# Exploring an antibody interface with a TusA family sulfurtransferase

The target is a TusA family sulfurtransferase from the Terrabacteria group.

Target sequence: MTGPSAPAAVLDNRSAPCAIGLIRAAERVRALAPGQELEVLSRDRFAPYEVPLWAERDGHALLAQERTGLWPRRYWRFRIRRG

Starting antibody Fv: VH: EVQLQQSGPELVQPGASVKISCKTSGYTFTRYPMHWVKQSHGKSLEWIGGIKPRNGKTSYKQSFKDKATLTVDKSSSTAYMELNSLTSEDSAVYYCATGGGDYWGQGTLVTVSA VL: DILLTQSPAILSVSPGERVSFSCRASQSVSVFFHWFQQRINGSPRLLIEYVSLRASGIPSRFSGSGSGTDFTLTINSVESEDIADYYCQQKFSYPLTFGSGTKLEIK

Predicted starting complex, target first:
Amino acid sequence: MTGPSAPAAVLDNRSAPCAIGLIRAAERVRALAPGQELEVLSRDRFAPYEVPLWAERDGHALLAQERTGLWPRRYWRFRIRRG
Amino acid sequence: EVQLQQSGPELVQPGASVKISCKTSGYTFTRYPMHWVKQSHGKSLEWIGGIKPRNGKTSYKQSFKDKATLTVDKSSSTAYMELNSLTSEDSAVYYCATGGGDYWGQGTLVTVSA
Amino acid sequence: DILLTQSPAILSVSPGERVSFSCRASQSVSVFFHWFQQRINGSPRLLIEYVSLRASGIPSRFSGSGSGTDFTLTINSVESEDIADYYCQQKFSYPLTFGSGTKLEIK
């Protein structure tokens, strides 16, 4: 692989409550092959805690986590590699 | 297909040790944590601890810290649990399971005789 | 440690009936909440993960719901192969913990 590749899927949770957003991420990653990447976008204040926890519990790799976007509409971006 | 194949049943004396193996196949061993679970007769499931195969890092329930030792052998894709200083309270079925709970071994019966 | 309290201990129903299993956590577990089935002489089998997501191969008659501390597993039309023990589990906090189980019997 030459540099960061585009993720196989992008899940935009920026309008979703954290609980629903995390359930959606768990469901979406099941559709990916092992090694494929999911990008998750979220504004939920608990996402920086719960997304990494989910990845650790299910054996996925958290490749990146960053706060991005143009203020005042900043959001979290996670890159998850399905384990 | 993913398989977790545990070693066979053990009949042992009080004070002995036993080492249970959990050989895995059908997935990348180092990507998932491995958990161990105890089920005594007529009782619920009890988490013993878990191990990350990549680096060997372990977590244990406090009551098992001095009872169980979890290890892995990455070259054979096998996880191990050693139980020491066995008593009748340790008689149970022991399971290995992947961290997501998707796959479980068939269980290993340990019987500690008087 | 997070205590999971399952009720009732035994459910006895006729084939085709709707049945619900209750599990209450002693503190919030967010969505890190799962259900397992264990048939006699079998290993635990994942039924529902993350509150409401059916695991692969699980029939649609099984569903899960709840939030935070109160969770429910439902079988909307019980079949004879559903005779088993059912356990809830949380994976929010170590140590990971299971409920004491509910036995499903068919009349």

The site is mostly helical. One stretch runs from Ala19 to Arg30, another from Glu50 to Asp58, with Gly59, His60 and Gly83 in nearby loops. Antibody residues are always marked heavy or light, and unmarked residues belong to the target. Numbering is sequential along each chain.

Every structure and binding verdict here comes from computation, not measurement.

## The heavy and light loops

Variant 1 combines heavy R31V, heavy D102R, light S52I and light K91L. Heavy Arg31 rests against Gly83, heavy Asp102 has no steady partner, light Ser52 grazes Ile23, and light Lys91 bonds with Arg57 and Asp58. What happens?

Prediction: A large gain, and all four carry forward. Heavy Val31 still meets Gly83, heavy Arg102 approaches Asp58, light Ile52 covers Ile23, and light Leu91 trades the Asp58 salt bridge for packing against Arg57. Added nonpolar contact and charge matching may both contribute.

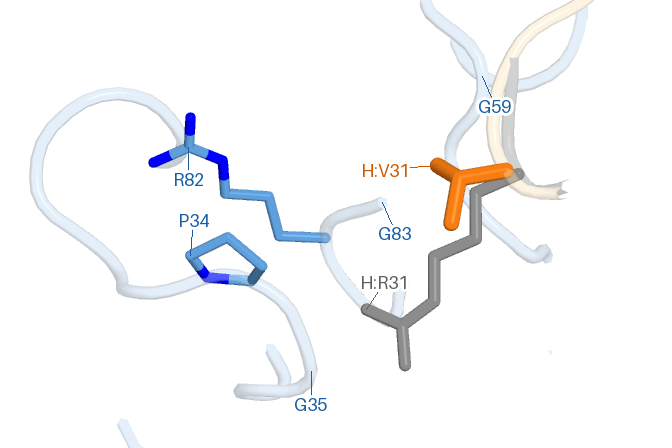
Heavy R31V, old side chain gray and new orange, with target residues including Gly59, Arg82 and Gly83 in blue. Here and below, any dashes link polar atoms that lie close in one sampled model; a bond that most other predictions lack is treated as absent in the text.

Light Val31 contacts Ala19, Leu22 and Ile23, while light Leu53 contacts Ile23, Ala26 and Glu27. How do light V31L and L53Y fare?

Prediction: Variant 2 scores far below the best design so far and cannot be placed reliably. The larger side chains may crowd the helix.

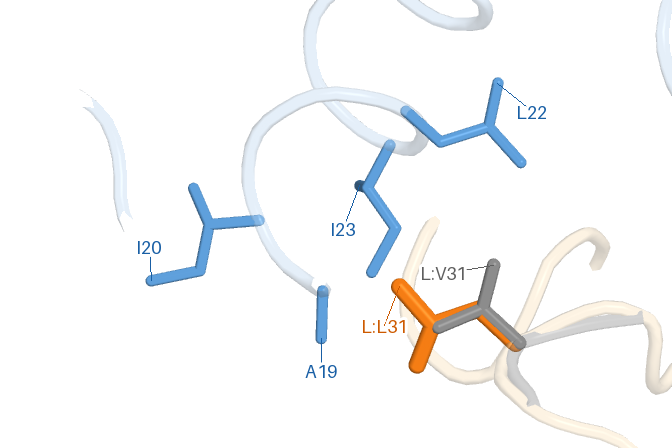
Light V31L overlaid on the earlier pose, near Ala19, Leu22 and Ile23.

Heavy Tyr32 touches Asp58 and Gly59 and hydrogen-bonds to the Gly83 backbone; heavy Gly100 skims Arg57 and Asp58. What follows from heavy Y32N and G100E?

Prediction: Variant 3 is expected to be a weaker binder. Heavy Asn32 bonds to the Asp58 backbone and heavy Glu100 meets Arg57, perhaps too little to replace the ring's contacts.

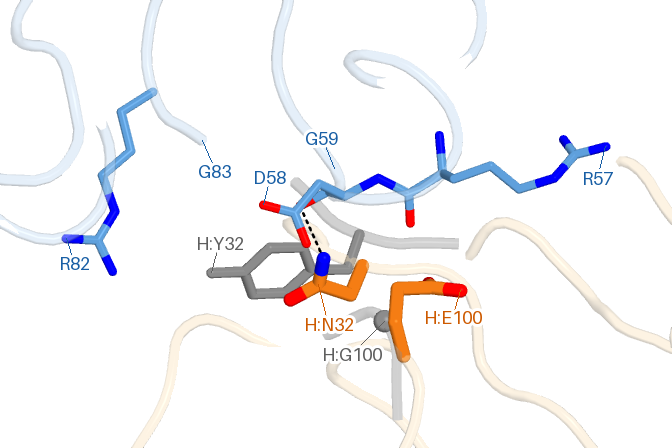
Heavy Y32N and G100E near Arg57, Asp58, Gly59 and Gly83.

Variant 4 makes heavy G100F and R102Y with light Y50F and Y94L. Both original heavy residues graze Asp58, light Tyr50 touches Ala26 and Trp54 and hydrogen-bonds to Asp58, and light Tyr94 meets Arg57. How does it compare?

Prediction: A large loss, with no dependable pose. Extra bulk or the missing hydroxyls could be responsible.

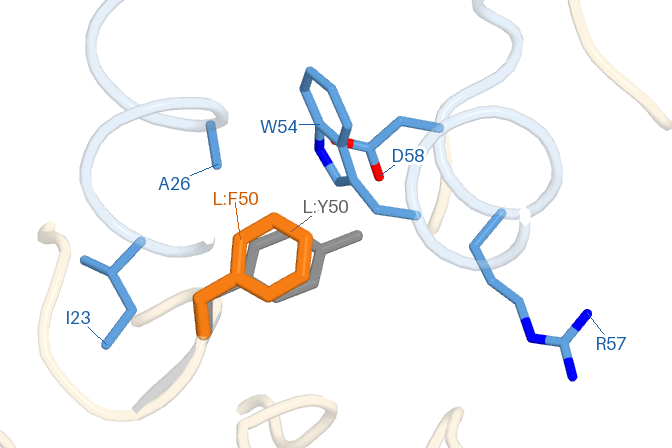
Light Y50F overlaid on the earlier pose, near Ala26, Trp54 and Asp58.

Light Leu53 lies across Ile23, Ala26 and Glu27. What does light L53P do?

Prediction: The calculation disfavors variant 5. Proline misses Ala26, and light Tyr50 loses its Asp58 hydrogen bond, suggesting a shifted loop.

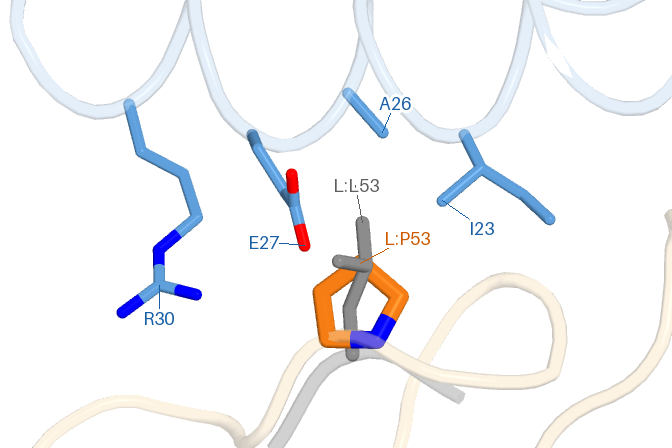
Light L53P beside Ile23, Ala26, Glu27 and Arg30.

## Around Trp54, Glu56 and Gly59

Heavy Pro33, in CDR-H1, only brushes Glu56 and Gly59. What about heavy P33Y?

Prediction: Variant 6 is expected to be a stronger binder and is kept. Tyrosine packs against Glu56 and hydrogen-bonds to it, so its reach probably helps. Light Leu53 also gains contact with Arg30.

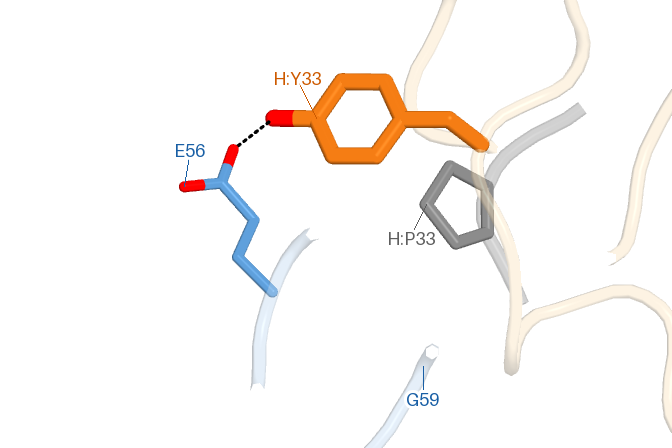
Heavy P33Y beside Glu56 and Gly59.

Heavy Tyr32 rests on Asp58 and Gly59, while light Tyr50 meets Ala26, Trp54 and Asp58. How do heavy Y32K and light Y50W fare together?

Prediction: Variant 7 is favored, and both mutations stay. Heavy Lys32 hydrogen-bonds to the Gly59 and Gly83 backbones, and heavy Gly100 gains a backbone bond with Arg57. Light Trp50 keeps the packing without the Asp58 hydrogen bond. The new bonds and broader ring may outweigh that loss.

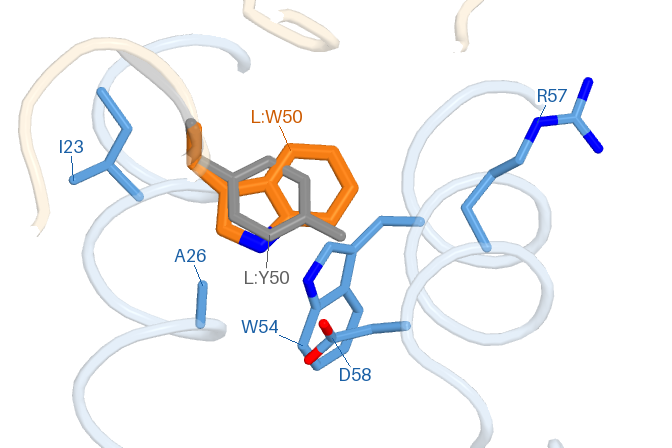
Light Y50W among Ala26, Trp54 and Asp58.

Heavy Val31 now touches His60, and light Trp50 sits against Ala26, Trp54 and Asp58. What comes of heavy V31K with light W50Y?

Prediction: A loss for variant 8. Tyrosine restores the Asp58 bond, but heavy Lys31 only grazes Gly59 and heavy Lys32 loses its backbone partners, a plausible cause.

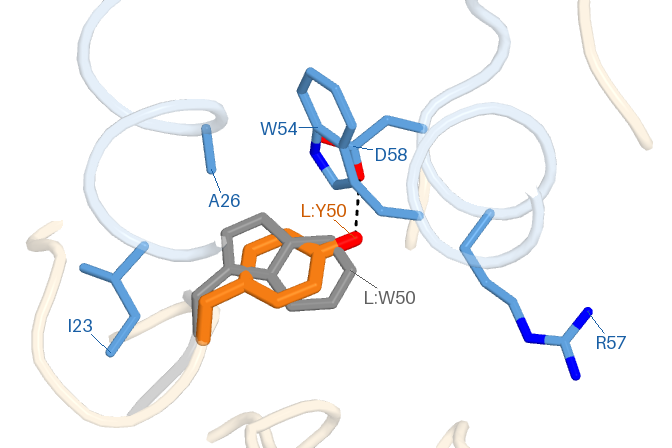
Light W50Y among Ala26, Trp54 and Asp58.

## Beside Ile23 and Arg57

Light Ile52, in CDR-L2, leans on Ile23. What is the effect of light I52D?

Prediction: Variant 9 is strongly disfavored and has no reliable pose. A carboxylate is probably costly to strip of water beside this nonpolar side chain.

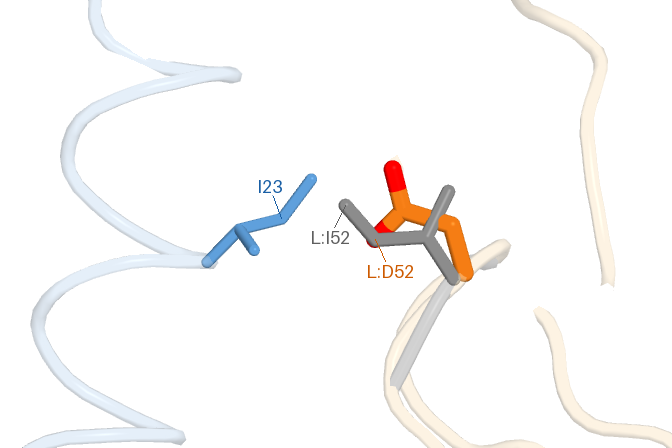
Light I52D overlaid on the earlier pose, beside Ile23.

Light Ser93, in CDR-L3, skims Arg57. Where does light S93I land?

Prediction: Variant 10 scores about level and is not kept. Isoleucine also just skims Arg57, apparently adding little.

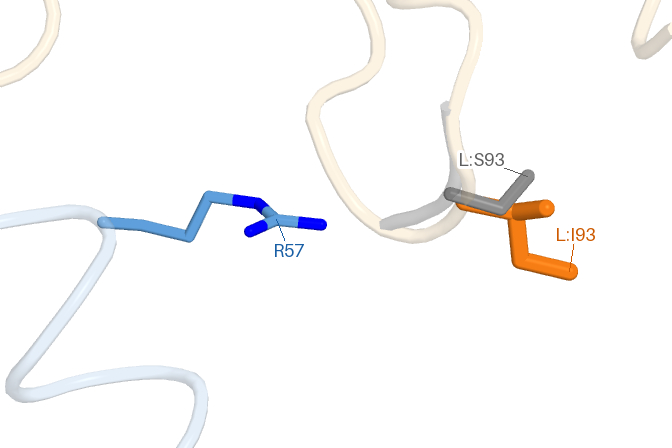
Light S93I beside Arg57.

Heavy Lys32 bonds to Gly59 and Gly83, while light Leu91 holds Arg57 through packing and a backbone bond. What do heavy K32N and light L91D bring?

Prediction: Variant 11 scores below the best design so far. Light Asp91 keeps those Arg57 contacts, but heavy Asn32 hardly reaches the target. Heavy Gly100 and light Phe92 lose their bonds to Arg57, which may add to the cost.

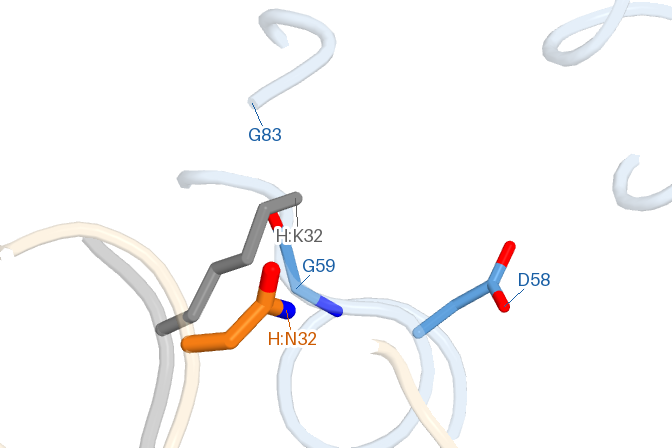
Heavy K32N near Asp58, Gly59 and Gly83.

## CDR-H1 and its surroundings

Heavy Tyr33 lies against Glu56. How does heavy Y33N compare?

Prediction: The mutation is tolerated, though variant 12 is not adopted. Asparagine hydrogen-bonds to Glu56 and heavy Lys52 gains a salt bridge there, perhaps offsetting the lost packing.

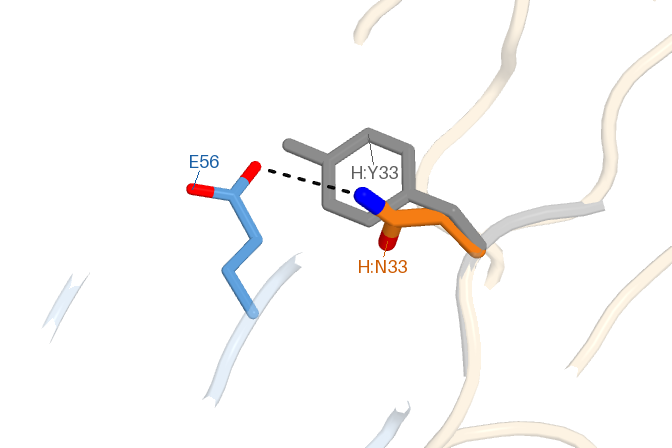
Heavy Y33N beside Glu56.

And heavy Y33T, replacing the same ring against Glu56?

Prediction: Variant 13 is essentially unchanged, so tyrosine stays. Threonine also hydrogen-bonds to Glu56, suggesting that a small donor can serve here.

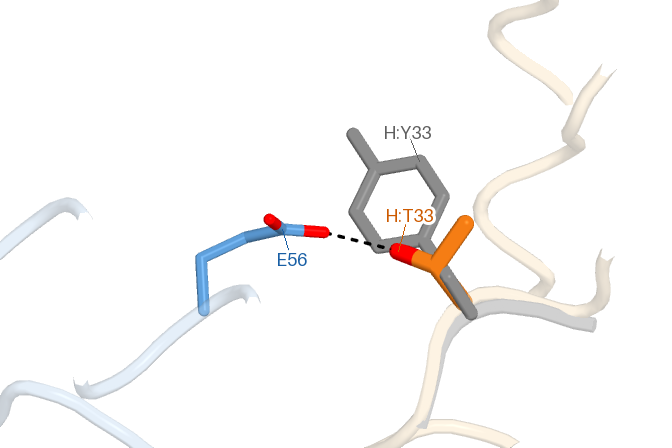
Heavy Y33T beside Glu56.

Variant 14 pairs heavy Y33F with light L91A, changing residues that contact Glu56 and Arg57 respectively. What results?

Prediction: The pair is damaging. Heavy Phe33 has no steady contact, and although light Ala91 still meets Arg57, heavy Gly100 loses its bond there. The missing hydroxyl or the smaller side chain could explain it.

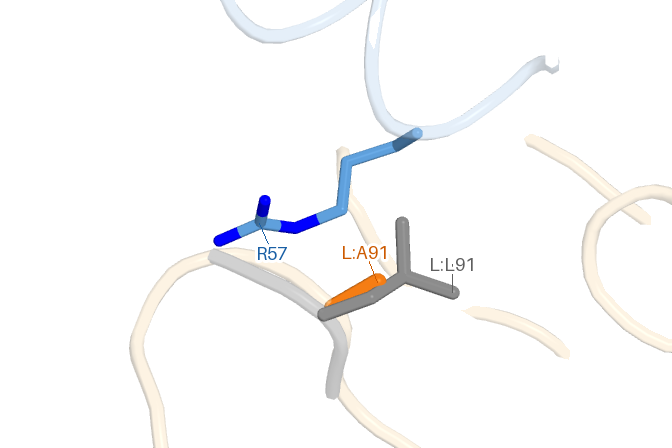
Light L91A beside Arg57.

Heavy Lys32 reaches Gly59 and Gly83, and light Leu53 covers Ile23, Ala26 and Glu27. What happens with heavy K32Y and light L53N?

Prediction: Variant 15 is expected to bind more weakly. Tyrosine rests on Asp58 and Gly59, asparagine bonds to the Ile23 backbone, and light Glu49 loses its salt bridge with Arg30. The new contacts probably fail to repay those surrendered.

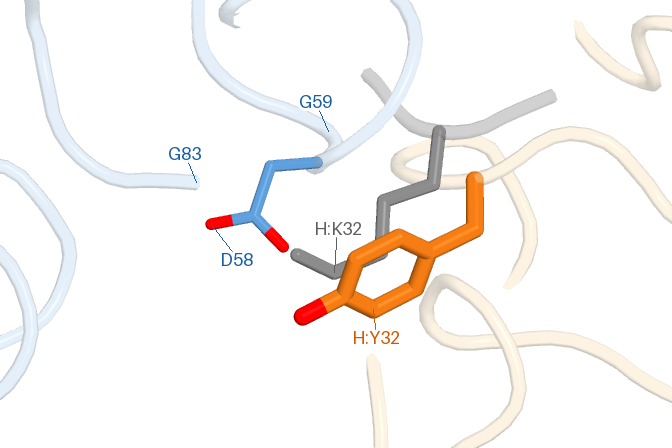
Heavy K32Y near Asp58, Gly59 and Gly83.

## The helix from Glu50 to Asp58

Light Phe32 touches the target's Leu22, Glu50, Leu53, Trp54 and Arg57. How does light F32N fare?

Prediction: Variant 16 shows a large loss. Asparagine finds no steady partner, and light Ser30 loses its Glu50 hydrogen bond. The ring likely fills a space between the helices that a small polar group cannot.

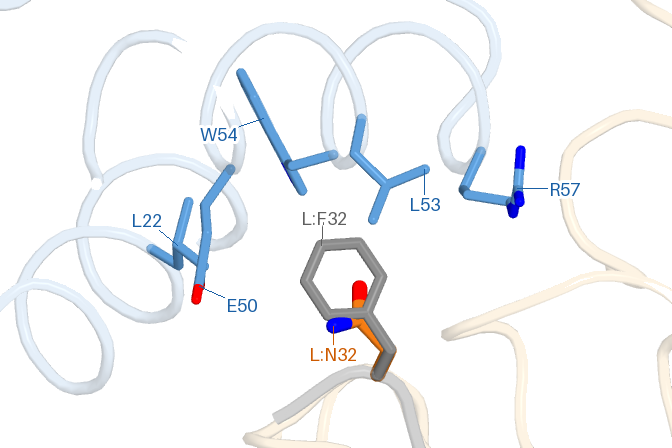
Light F32N among target Leu22, Glu50, Leu53, Trp54 and Arg57.

Variant 17 combines heavy K32Y and R102D with light W50Y and F92Y. Heavy Lys32 bonds to Gly59 and Gly83, heavy Arg102 now pairs with Asp58, light Trp50 meets Ala26, Trp54 and Asp58, and light Phe92 contacts target Leu53 and Arg57. What is the verdict?

Prediction: It scores far below the best design so far. All three tyrosines make contacts, but heavy Asp102 has no steady partner, and bonds to Gly59, Gly83 and Arg57 disappear. Losing these and the salt bridge probably matters, though no mutation is isolated.

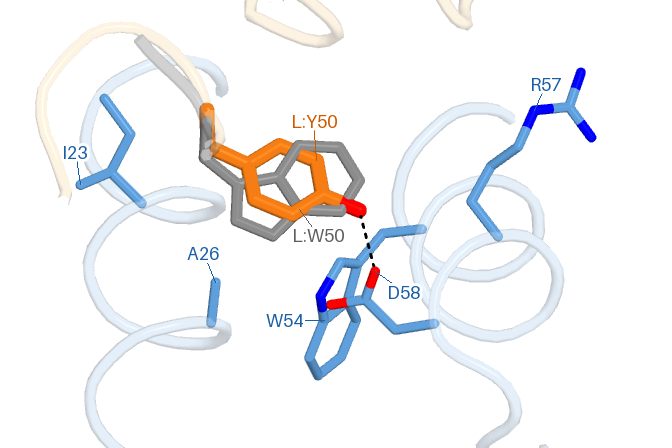
Light W50Y near Ala26, Trp54, Arg57 and Asp58.

Heavy Arg102, in CDR-H3, forms a salt bridge with Asp58. What does heavy R102K do?

Prediction: Variant 18 scores about the same, and arginine stays. Lysine preserves the bridge, suggesting that charge matters more than shape.

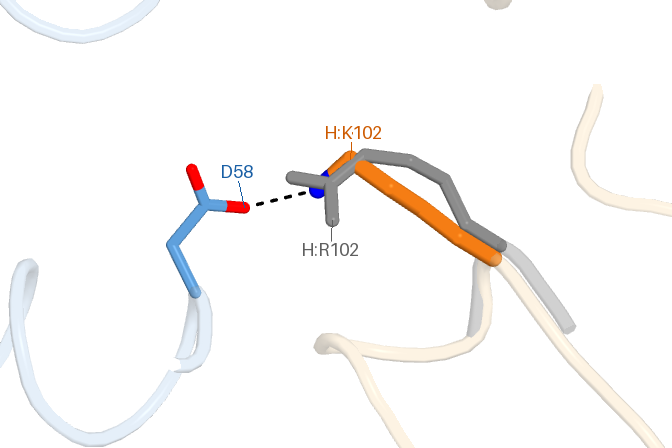
Heavy R102K beside Asp58.

## The whole interface

The best design overall is variant 7, predicted to be a far stronger binder than the start. It carries heavy R31V, Y32K, P33Y and D102R with light Y50W, S52I and K91L.

Final sequence: VH: EVQLQQSGPELVQPGASVKISCKTSGYTFTVKYMHWVKQSHGKSLEWIGGIKPRNGKTSYKQSFKDKATLTVDKSSSTAYMELNSLTSEDSAVYYCATGGGRYWGQGTLVTVSA VL: DILLTQSPAILSVSPGERVSFSCRASQSVSVFFHWFQQRINGSPRLLIEWVILRASGIPSRFSGSGSGTDFTLTINSVESEDIADYYCQQLFSYPLTFGSGTKLEIK

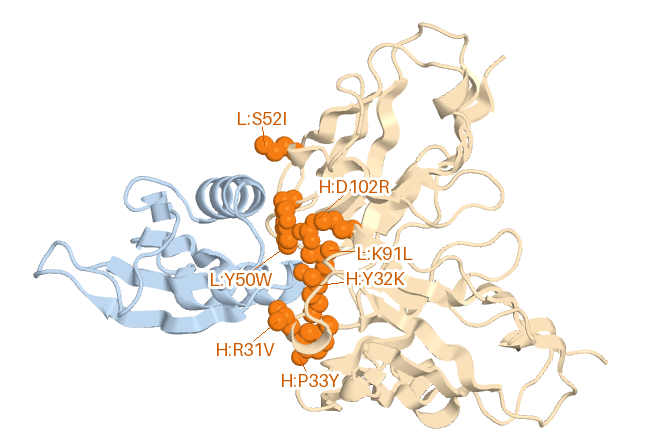
The final complex, target pale blue and binder pale orange, with changed side chains as orange spheres.

The predictions favor nonpolar cover across the helices: phenylalanine at light 32, isoleucine at light 52 and leucine at light 53, each supported by a single mutation. Light Val31, Trp50 and Leu91 extend that surface, although they are tested only in combinations.

On the polar side, the calculations favor a hydrogen-bond donor at heavy 33 facing Glu56. With less direct evidence, they also favor lysine at heavy 32 for the Gly59 and Gly83 backbones, a positive charge at heavy 102 for Asp58, and intact backbone bonds to Arg57. They disfavor an acid beside Ile23, proline at light 53, a small polar replacement for light Phe32, and enlarging light 31 and 53 together.